# Substitutions in an antibody Fv designed against a bacterial ABM domain-containing protein

The target was a bacterial ABM domain-containing protein.

Target sequence: MSIWVILKSQVKSEKYDDLMGFLEKNLPRVRSFPGCFGVSVQRSSDDRTMLFQERWLSRSHHESYLESISQNGVMEALAGFLEKPPEILYLEDVDI

Starting Fv, numbered sequentially along each chain: VH: DVQLQESGPGLVKPSQSLSLTCSVTGYSRDTLVKDNWIRQFPGNKLEWMGYIDYIGKIGYNPSLKNRVSITRDTSKNQFFLKLNSVTAEDTARYYCTRSWFGFAYWGQGTLVTVSA VL: DIVMTQSQKFMSTSVGDRVSITCKASQNINTRVAWYQQKPGQSPKLLIYSASIRYTGVPDRFTGSGSGTDFTLTINNMKSEDLADYFCQQYYSLPYTFGAGTKLELK

Structure prediction before any mutation:
Amino acid sequence: MSIWVILKSQVKSEKYDDLMGFLEKNLPRVRSFPGCFGVSVQRSSDDRTMLFQERWLSRSHHESYLESISQNGVMEALAGFLEKPPEILYLEDVDI
Amino acid sequence: DVQLQESGPGLVKPSQSLSLTCSVTGYSRDTLVKDNWIRQFPGNKLEWMGYIDYIGKIGYNPSLKNRVSITRDTSKNQFFLKLNSVTAEDTARYYCTRSWFGFAYWGQGTLVTVSA
Amino acid sequence: DIVMTQSQKFMSTSVGDRVSITCKASQNINTRVAWYQQKPGQSPKLLIYSASIRYTGVPDRFTGSGSGTDFTLTINNMKSEDLADYFCQQYYSLPYTFGAGTKLELK
């Protein structure tokens, strides 16, 4: 069963534009990673909260992606834009 | 804010097991972090003992020779250290920590003395 | 195990000075180094990660530099509150390991 992955991030003061440039370069990599069905990105009006809503074939596919970006330095680069570690939720659809 | 607090017995007899609990408060949702145990010996030497990460993957310091186990109870927002077959050389201040890149959150530490 | 060597166990300094604390890794660890400050009776406090990235709330007089095997923590405009033990730590591979520490003392 495919799943939703929700990442909620708090962006460092004055880092929003730099983060947008980083994401423009890196989101295609996520979207093409095995098992990724899509990523949409939302922001709060003050540019301090950024939400990533992702659809994945399985939790293990997303965990493989996280391992990949931990090894190649992308995760560390992302951390430089954030106040603290992102919140993460693994969610299933509810049939209602 | 995230806060970590160690608890457990401060005195343990040789050959017995040391058991500690880390209680995490201040943030109720899962985050992309590792929960670690680190100890500091007399003389200030720091030793990383192991972690359990947000998906339940475990890593241990091989110097502990399989004496260590780390577990968690996500419903209580706690994680645990068990160290078997302790000796006087295991006397140290034990910290629980939370890391992403670097150990950003530390408990106050609890002194554990191993003595007859 | 990767050995992190802080060759200076003690350093004497004065308020206002620029102080550099060094750390050498026994192998190439890219930039996977963190620096910690510890004051007597307190837990370690994260200053720097990824060799050069300041943790949230750390004053900008603290800077980290280096890659590969040689790493430096620099304190510009030393303040009396900066007197502490400083530790480097690698997180390149398990087990994670710390340097033995460098104590800053006031002249």

All structures and rankings described here were predicted by a model, and none was measured experimentally.

1. The first round combined heavy-chain L32K with light-chain I53F and Y91R, and ranked far lower than the starting design, which remained the parent. In CDR-H1, L32 had packed against target P86 and I88, while Y91 in CDR-L3 had hydrogen-bonded to target E76, which I53 only grazed. The variant could not be placed reliably on the target. A charge in a nonpolar site may have been costly, but no substitution was isolated.

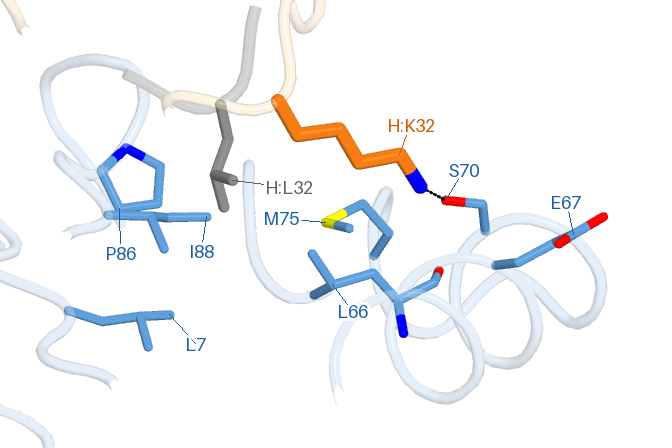
Heavy-chain L32K near target L66, M75, P86 and I88, with the old side chain gray, the new one orange and target residues blue. Only one of the repeated predictions is pictured each time, with dashes for its possible hydrogen bonds; the text goes by what most predictions agree on, which may be fewer bonds.

2. Heavy-chain F103R, in CDR-H3, ranked higher and became the parent. The phenylalanine had made no stable contact, whereas arginine hydrogen-bonded to the backbone of target A79 and L82, apparently outweighing any repulsion from nearby target K12. The binder also shifted, and heavy-chain R29 replaced its neighbour D30 as the backbone partner of target I88.

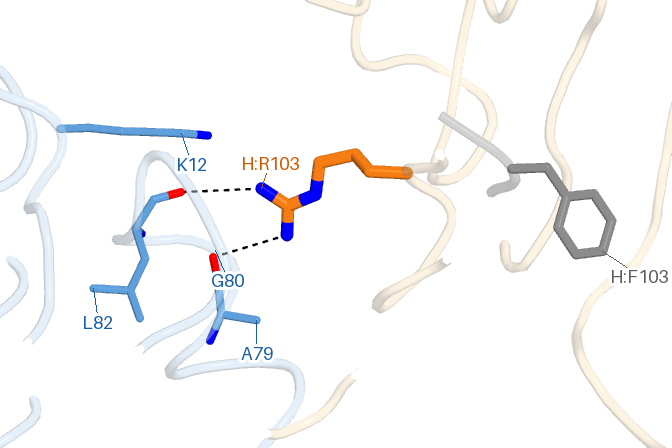
Heavy-chain F103R near target K12, A79 and L82, with the old binder superposed on the new pose.

3. Pairing heavy-chain R29L with Y54L lowered the ranking. Position 29 lost its backbone bond to target I88 and its packing against target L89. In CDR-H2, leucine only brushed target L66, on which the tyrosine had rested. Either loss could have accounted for the decline.

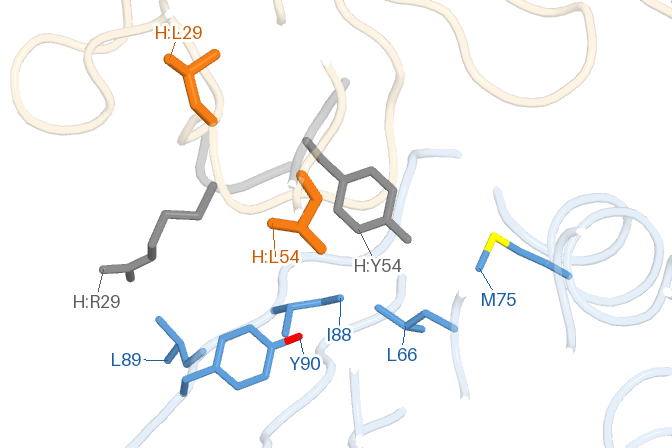
Heavy-chain Y54L and R29L with target L66, I88, L89 and Y90.

4. With heavy-chain Y54F and I55L, the design ranked far higher, and both were carried forward. F54 kept target L66 and added M75, while L55 kept target E63 and added E67. Light-chain T56 also gained a hydrogen bond to target E83. Removing the hydroxyl plausibly suited the nonpolar patch, although the two substitutions' contributions could not be separated.

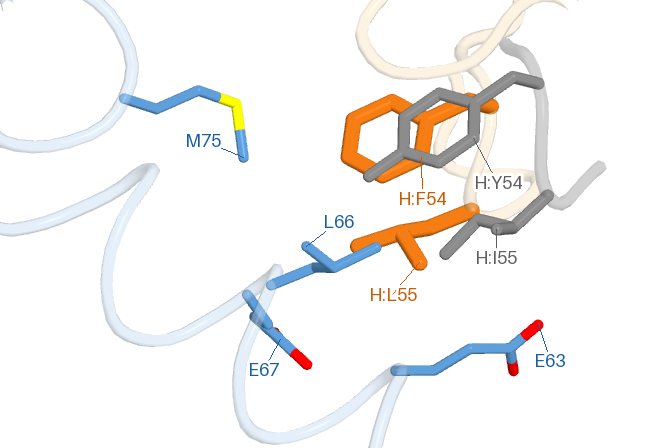
Heavy-chain Y54F and I55L with target E63, L66, E67 and M75.

5. Heavy-chain R29Q and R103E, together with light-chain Y49K, ranked far lower than the new parent. The binder moved, and neither heavy-chain position kept a stable contact. Glutamate could not donate the hydrogen bonds that arginine had offered the target backbone. In the light-chain framework, a hydrogen bond from Y49 to target K12 gave way to a presumably repulsive pairing of lysines.

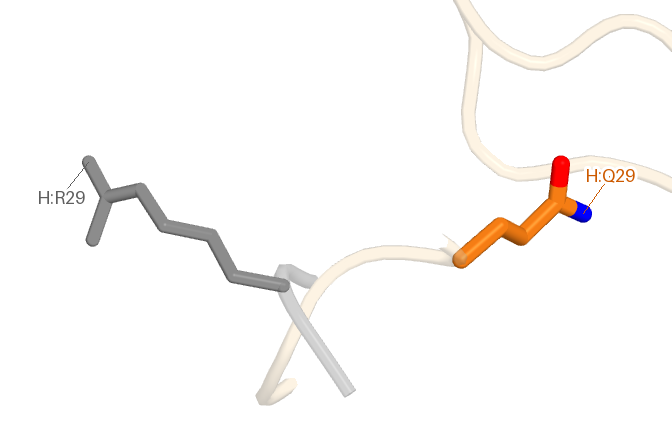
Heavy-chain R29Q, with the old binder superposed on the new pose.

6. Heavy-chain F54M alone ranked lower. Methionine still lay against target L66 but exchanged target M75 for Y90, and CDR-H1 lost backbone bonds to target P86 and I88. A flexible side chain seemed a poorer fit than the rigid ring, even though both were hydrophobic.

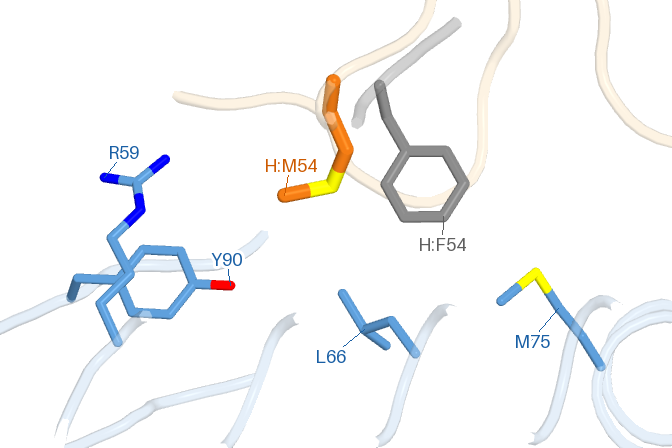
Heavy-chain F54M among target R59, L66, M75 and Y90.

7. The heavy-chain substitutions D30G, G59A and R103F together ranked far lower. Restoring phenylalanine removed the bonds to target A79 and L82, a likely cost given round 2. Position 30 traded packing against target P85 for the backbone bond to target I88, displacing heavy-chain R29 from that role. Position 59, in CDR-H2, made no lasting contact in either form.

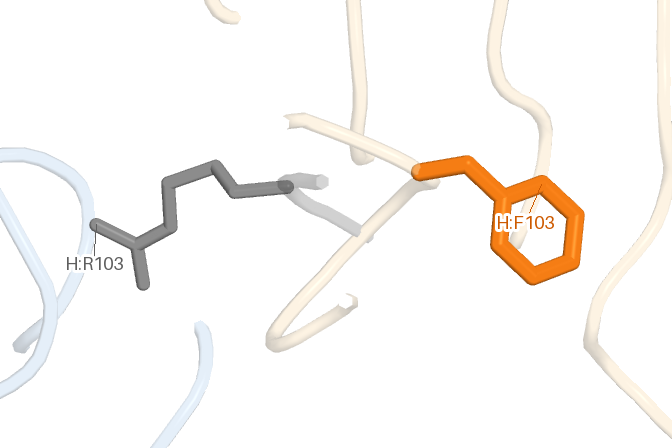
Heavy-chain R103F, with the old binder overlaid on the new pose.

8. A lower ranking followed heavy-chain F54E. Where the ring had covered target L66 and M75, glutamate scarcely reached the leucine. A carboxylate was probably ill suited to this hydrophobic surface of the target helices.

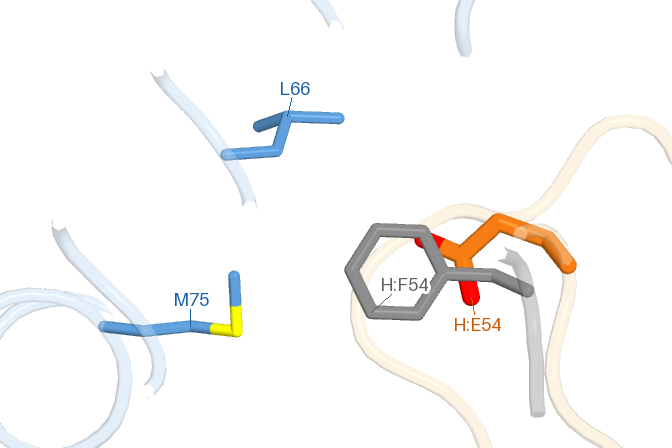
Heavy-chain F54E beside target L66 and M75.

9. Heavy-chain F54Y, L55I and R103K ranked far lower as a set. The first two undid round 4, giving up its contacts with target M75 and E67. Lysine bonded to the backbone of target A79 but not L82, and the pose changed. Arginine's broader guanidinium group may have bridged the two sites better, although the reversions alone might have explained the fall.

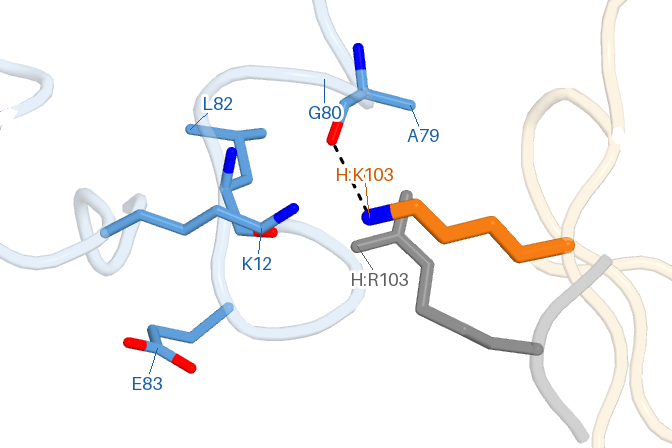
Heavy-chain R103K near target K12, A79 and L82.

10. Heavy-chain W100F with light-chain Y91W and Y96W ranked higher, and all three entered the parent. In CDR-H3, F100 retained packing against target A79, L82, K84 and P85 while exchanging E83 for P86, and heavy-chain L32 gained target L66. In CDR-L3, where neither tyrosine had held a stable contact, W91 only skimmed target E76 and W96 still held none. The smaller ring at position 100 may have fitted the target loop better, but it was not tested alone.

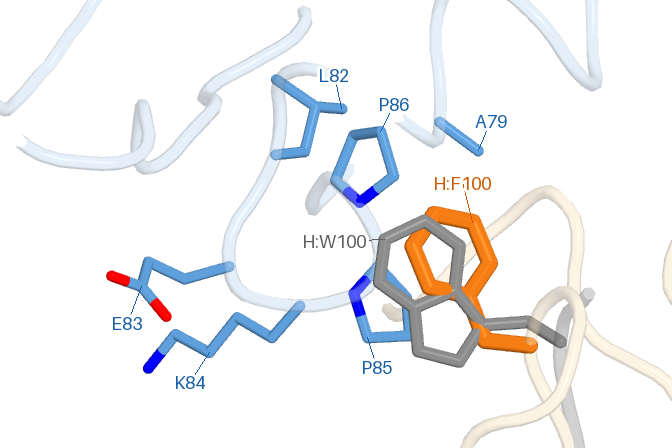
Heavy-chain W100F with target A79 and L82 through P86.

11. Heavy-chain L32I ranked lower than this parent. Isoleucine kept target M75 and P86 and gained a backbone bond to the latter, but packed against target I88 instead of L66. Heavy-chain R29 lost its backbone bond to target I88 to heavy-chain D30, which also formed a salt bridge with target R59. Branching nearer the backbone may have pushed CDR-H1 into a less favorable arrangement.

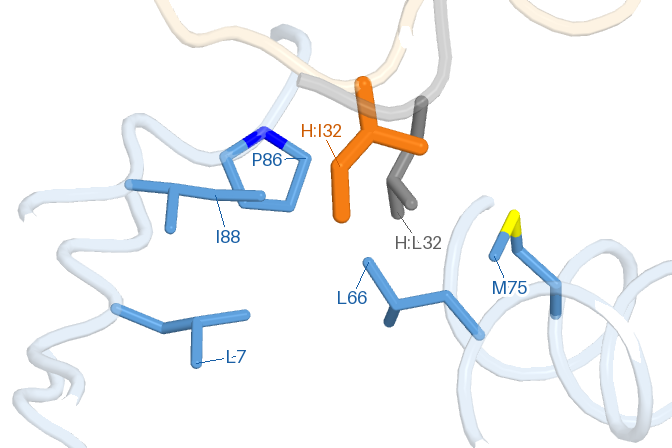
Heavy-chain L32I among target L66, M75, P86 and I88.

12. Combining heavy-chain L55F with light-chain R32E gave a far lower ranking, and no dependable pose emerged. L55 had lain against target E63 and E67, and R32, in CDR-L1, had formed a salt bridge with target E76. Repulsion from the reversed charge and crowding by the larger ring were both possible causes.

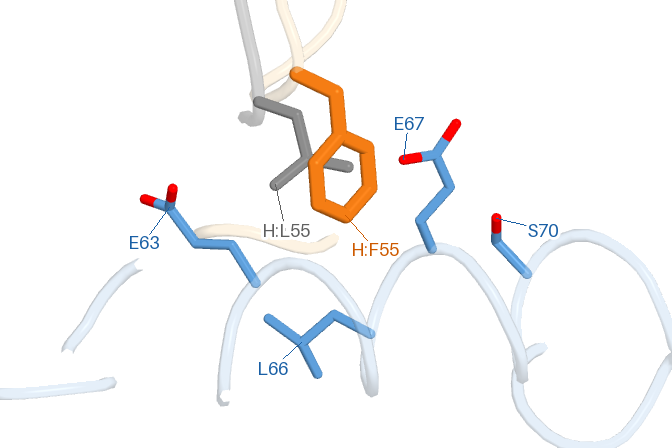
Heavy-chain L55F near target E63, L66, E67 and S70.

13. The variant carrying heavy-chain L55K and R103W ranked far lower. Despite its complementary charge, K55 made only marginal contact with target E63 and lost target E67. W103 packed against target A79 and P85 but lacked arginine's hydrogen bonds. The binder shifted and lost CDR-H1 backbone bonds, for which the new packing apparently did not compensate.

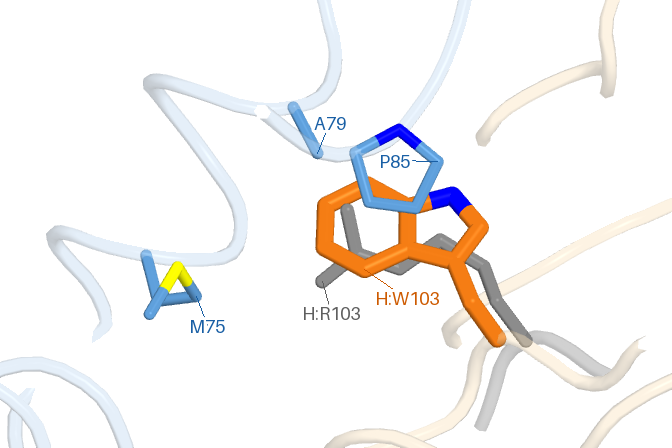
Heavy-chain R103W near target M75, A79 and P85, with the old binder superposed on the new pose.

14. Heavy-chain V33F, in CDR-H1, ranked lower. Valine had rested against target P85, whereas phenylalanine found no consistent partner, and the bond between light-chain T56 and target E83 disappeared. The ring was perhaps too large to occupy valine's place.

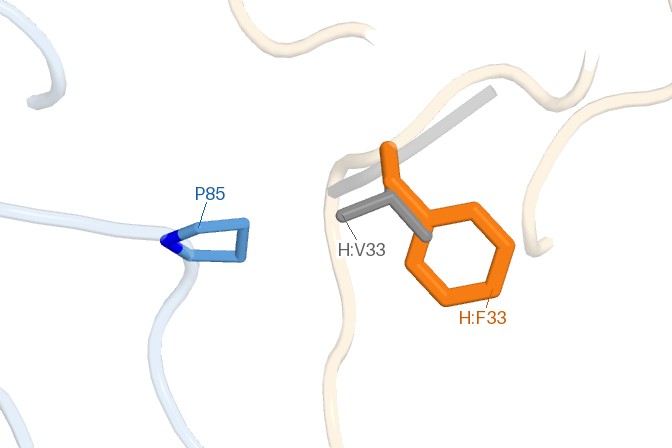
Heavy-chain V33F beside target P85.

15. Heavy-chain D30M and L55Y, made with light-chain Y49E, left the design ranked far lower. M30 preserved the contact with target P85. Y55 kept target E63, lost E67 and reached L66 and Y90, hydrogen-bonding to the last. Meanwhile heavy-chain L32 and F54 both lost target L66, and F54 also lost target M75, suggesting that the tyrosine displaced its neighbours. E49 hardly touched target K12, despite their opposite charges.

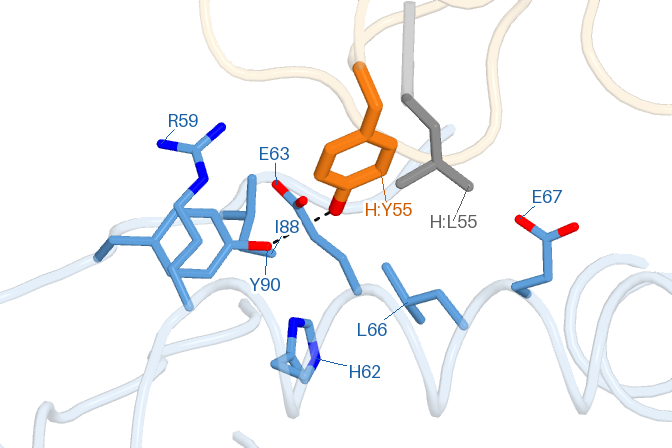
Heavy-chain L55Y with target E63, L66, E67 and Y90.

16. On its own, heavy-chain F100I ranked far lower. The phenylalanine had spanned target A79, L82, K84, P85 and P86, and with isoleucine the complex could not be modelled with confidence. Since tryptophan had also packed here, the site appeared to need a broad aromatic face.

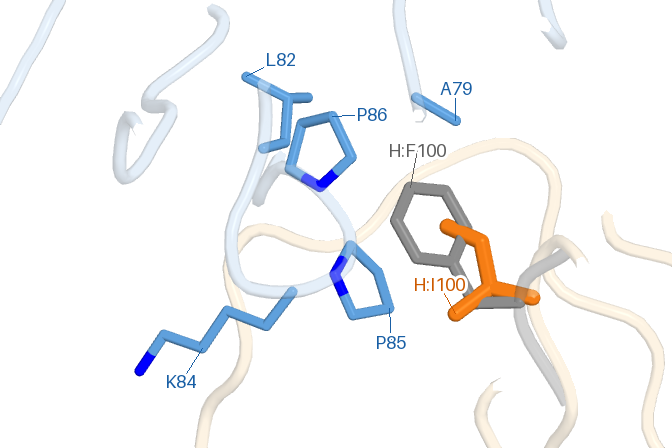
Heavy-chain F100I near target A79, L82 and K84 through P86, with the variant superposed on the earlier design's pose.

17. Heavy-chain T31R with light-chain Y49R ranked far lower, and the binder's placement was uncertain. T31 had formed a backbone bond with target P86 and packed against it and target I88, while Y49 had hydrogen-bonded to target K12. One arginine may have crowded the CDR-H1 contact and the other repelled the lysine, but neither explanation could be checked.

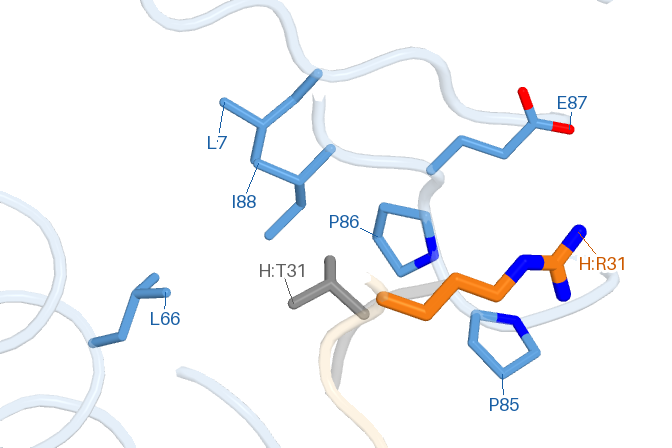
Heavy-chain T31R near target L7, L66 and P85 through I88.

The best design overall came from round 10 and ranked far higher than the start, with a confidently predicted interface. It carried heavy-chain Y54F, I55L, W100F and F103R, and light-chain Y91W and Y96W.

Final Fv: VH: DVQLQESGPGLVKPSQSLSLTCSVTGYSRDTLVKDNWIRQFPGNKLEWMGYIDFLGKIGYNPSLKNRVSITRDTSKNQFFLKLNSVTAEDTARYYCTRSFFGRAYWGQGTLVTVSA VL: DIVMTQSQKFMSTSVGDRVSITCKASQNINTRVAWYQQKPGQSPKLLIYSASIRYTGVPDRFTGSGSGTDFTLTINNMKSEDLADYFCQQWYSLPWTFGAGTKLELK

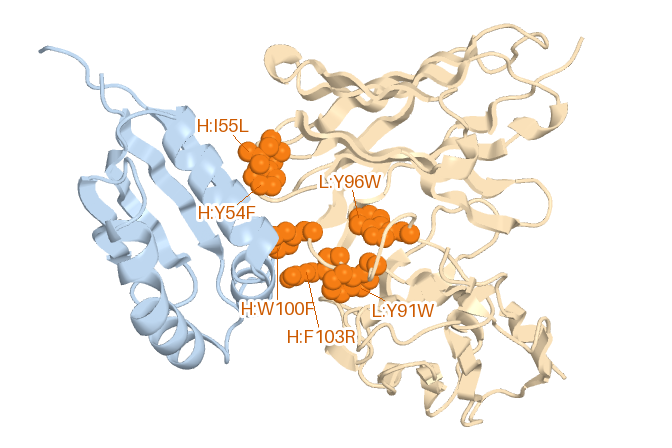
The final complex, with the target pale blue, the binder pale orange and side chains that differ from the start as orange spheres.

Taken together, the predictions favored an interface carried mainly by the heavy chain. On the target helices, they favored heavy-chain L32 and F54 against target L66 and M75, with heavy-chain L55 alongside target E63 and E67. At the target loop, they favored an aromatic ring at heavy-chain position 100, a compact valine at 33, and an arginine at 103 able to bond to the backbone of both target A79 and L82. The best design also paired the backbones of heavy-chain R29 and T31 with target I88 and P86. It retained heavy-chain F101 against target M75, E76 and A79, salt bridges from heavy-chain K57 and light-chain R32 to target E67 and E76 respectively, and light-chain Y49 beside target K12, although none of these four was varied alone.

The predictions disfavored replacing the rings at heavy-chain positions 54 and 100 with non-aromatic side chains, changing the branching at 32, and adding bulk at 33. On the less direct evidence of combined substitutions, they also disfavored aromatic or charged residues at heavy-chain position 55, the loss of heavy-chain R103, and light-chain charges facing like charges at target K12 or E76.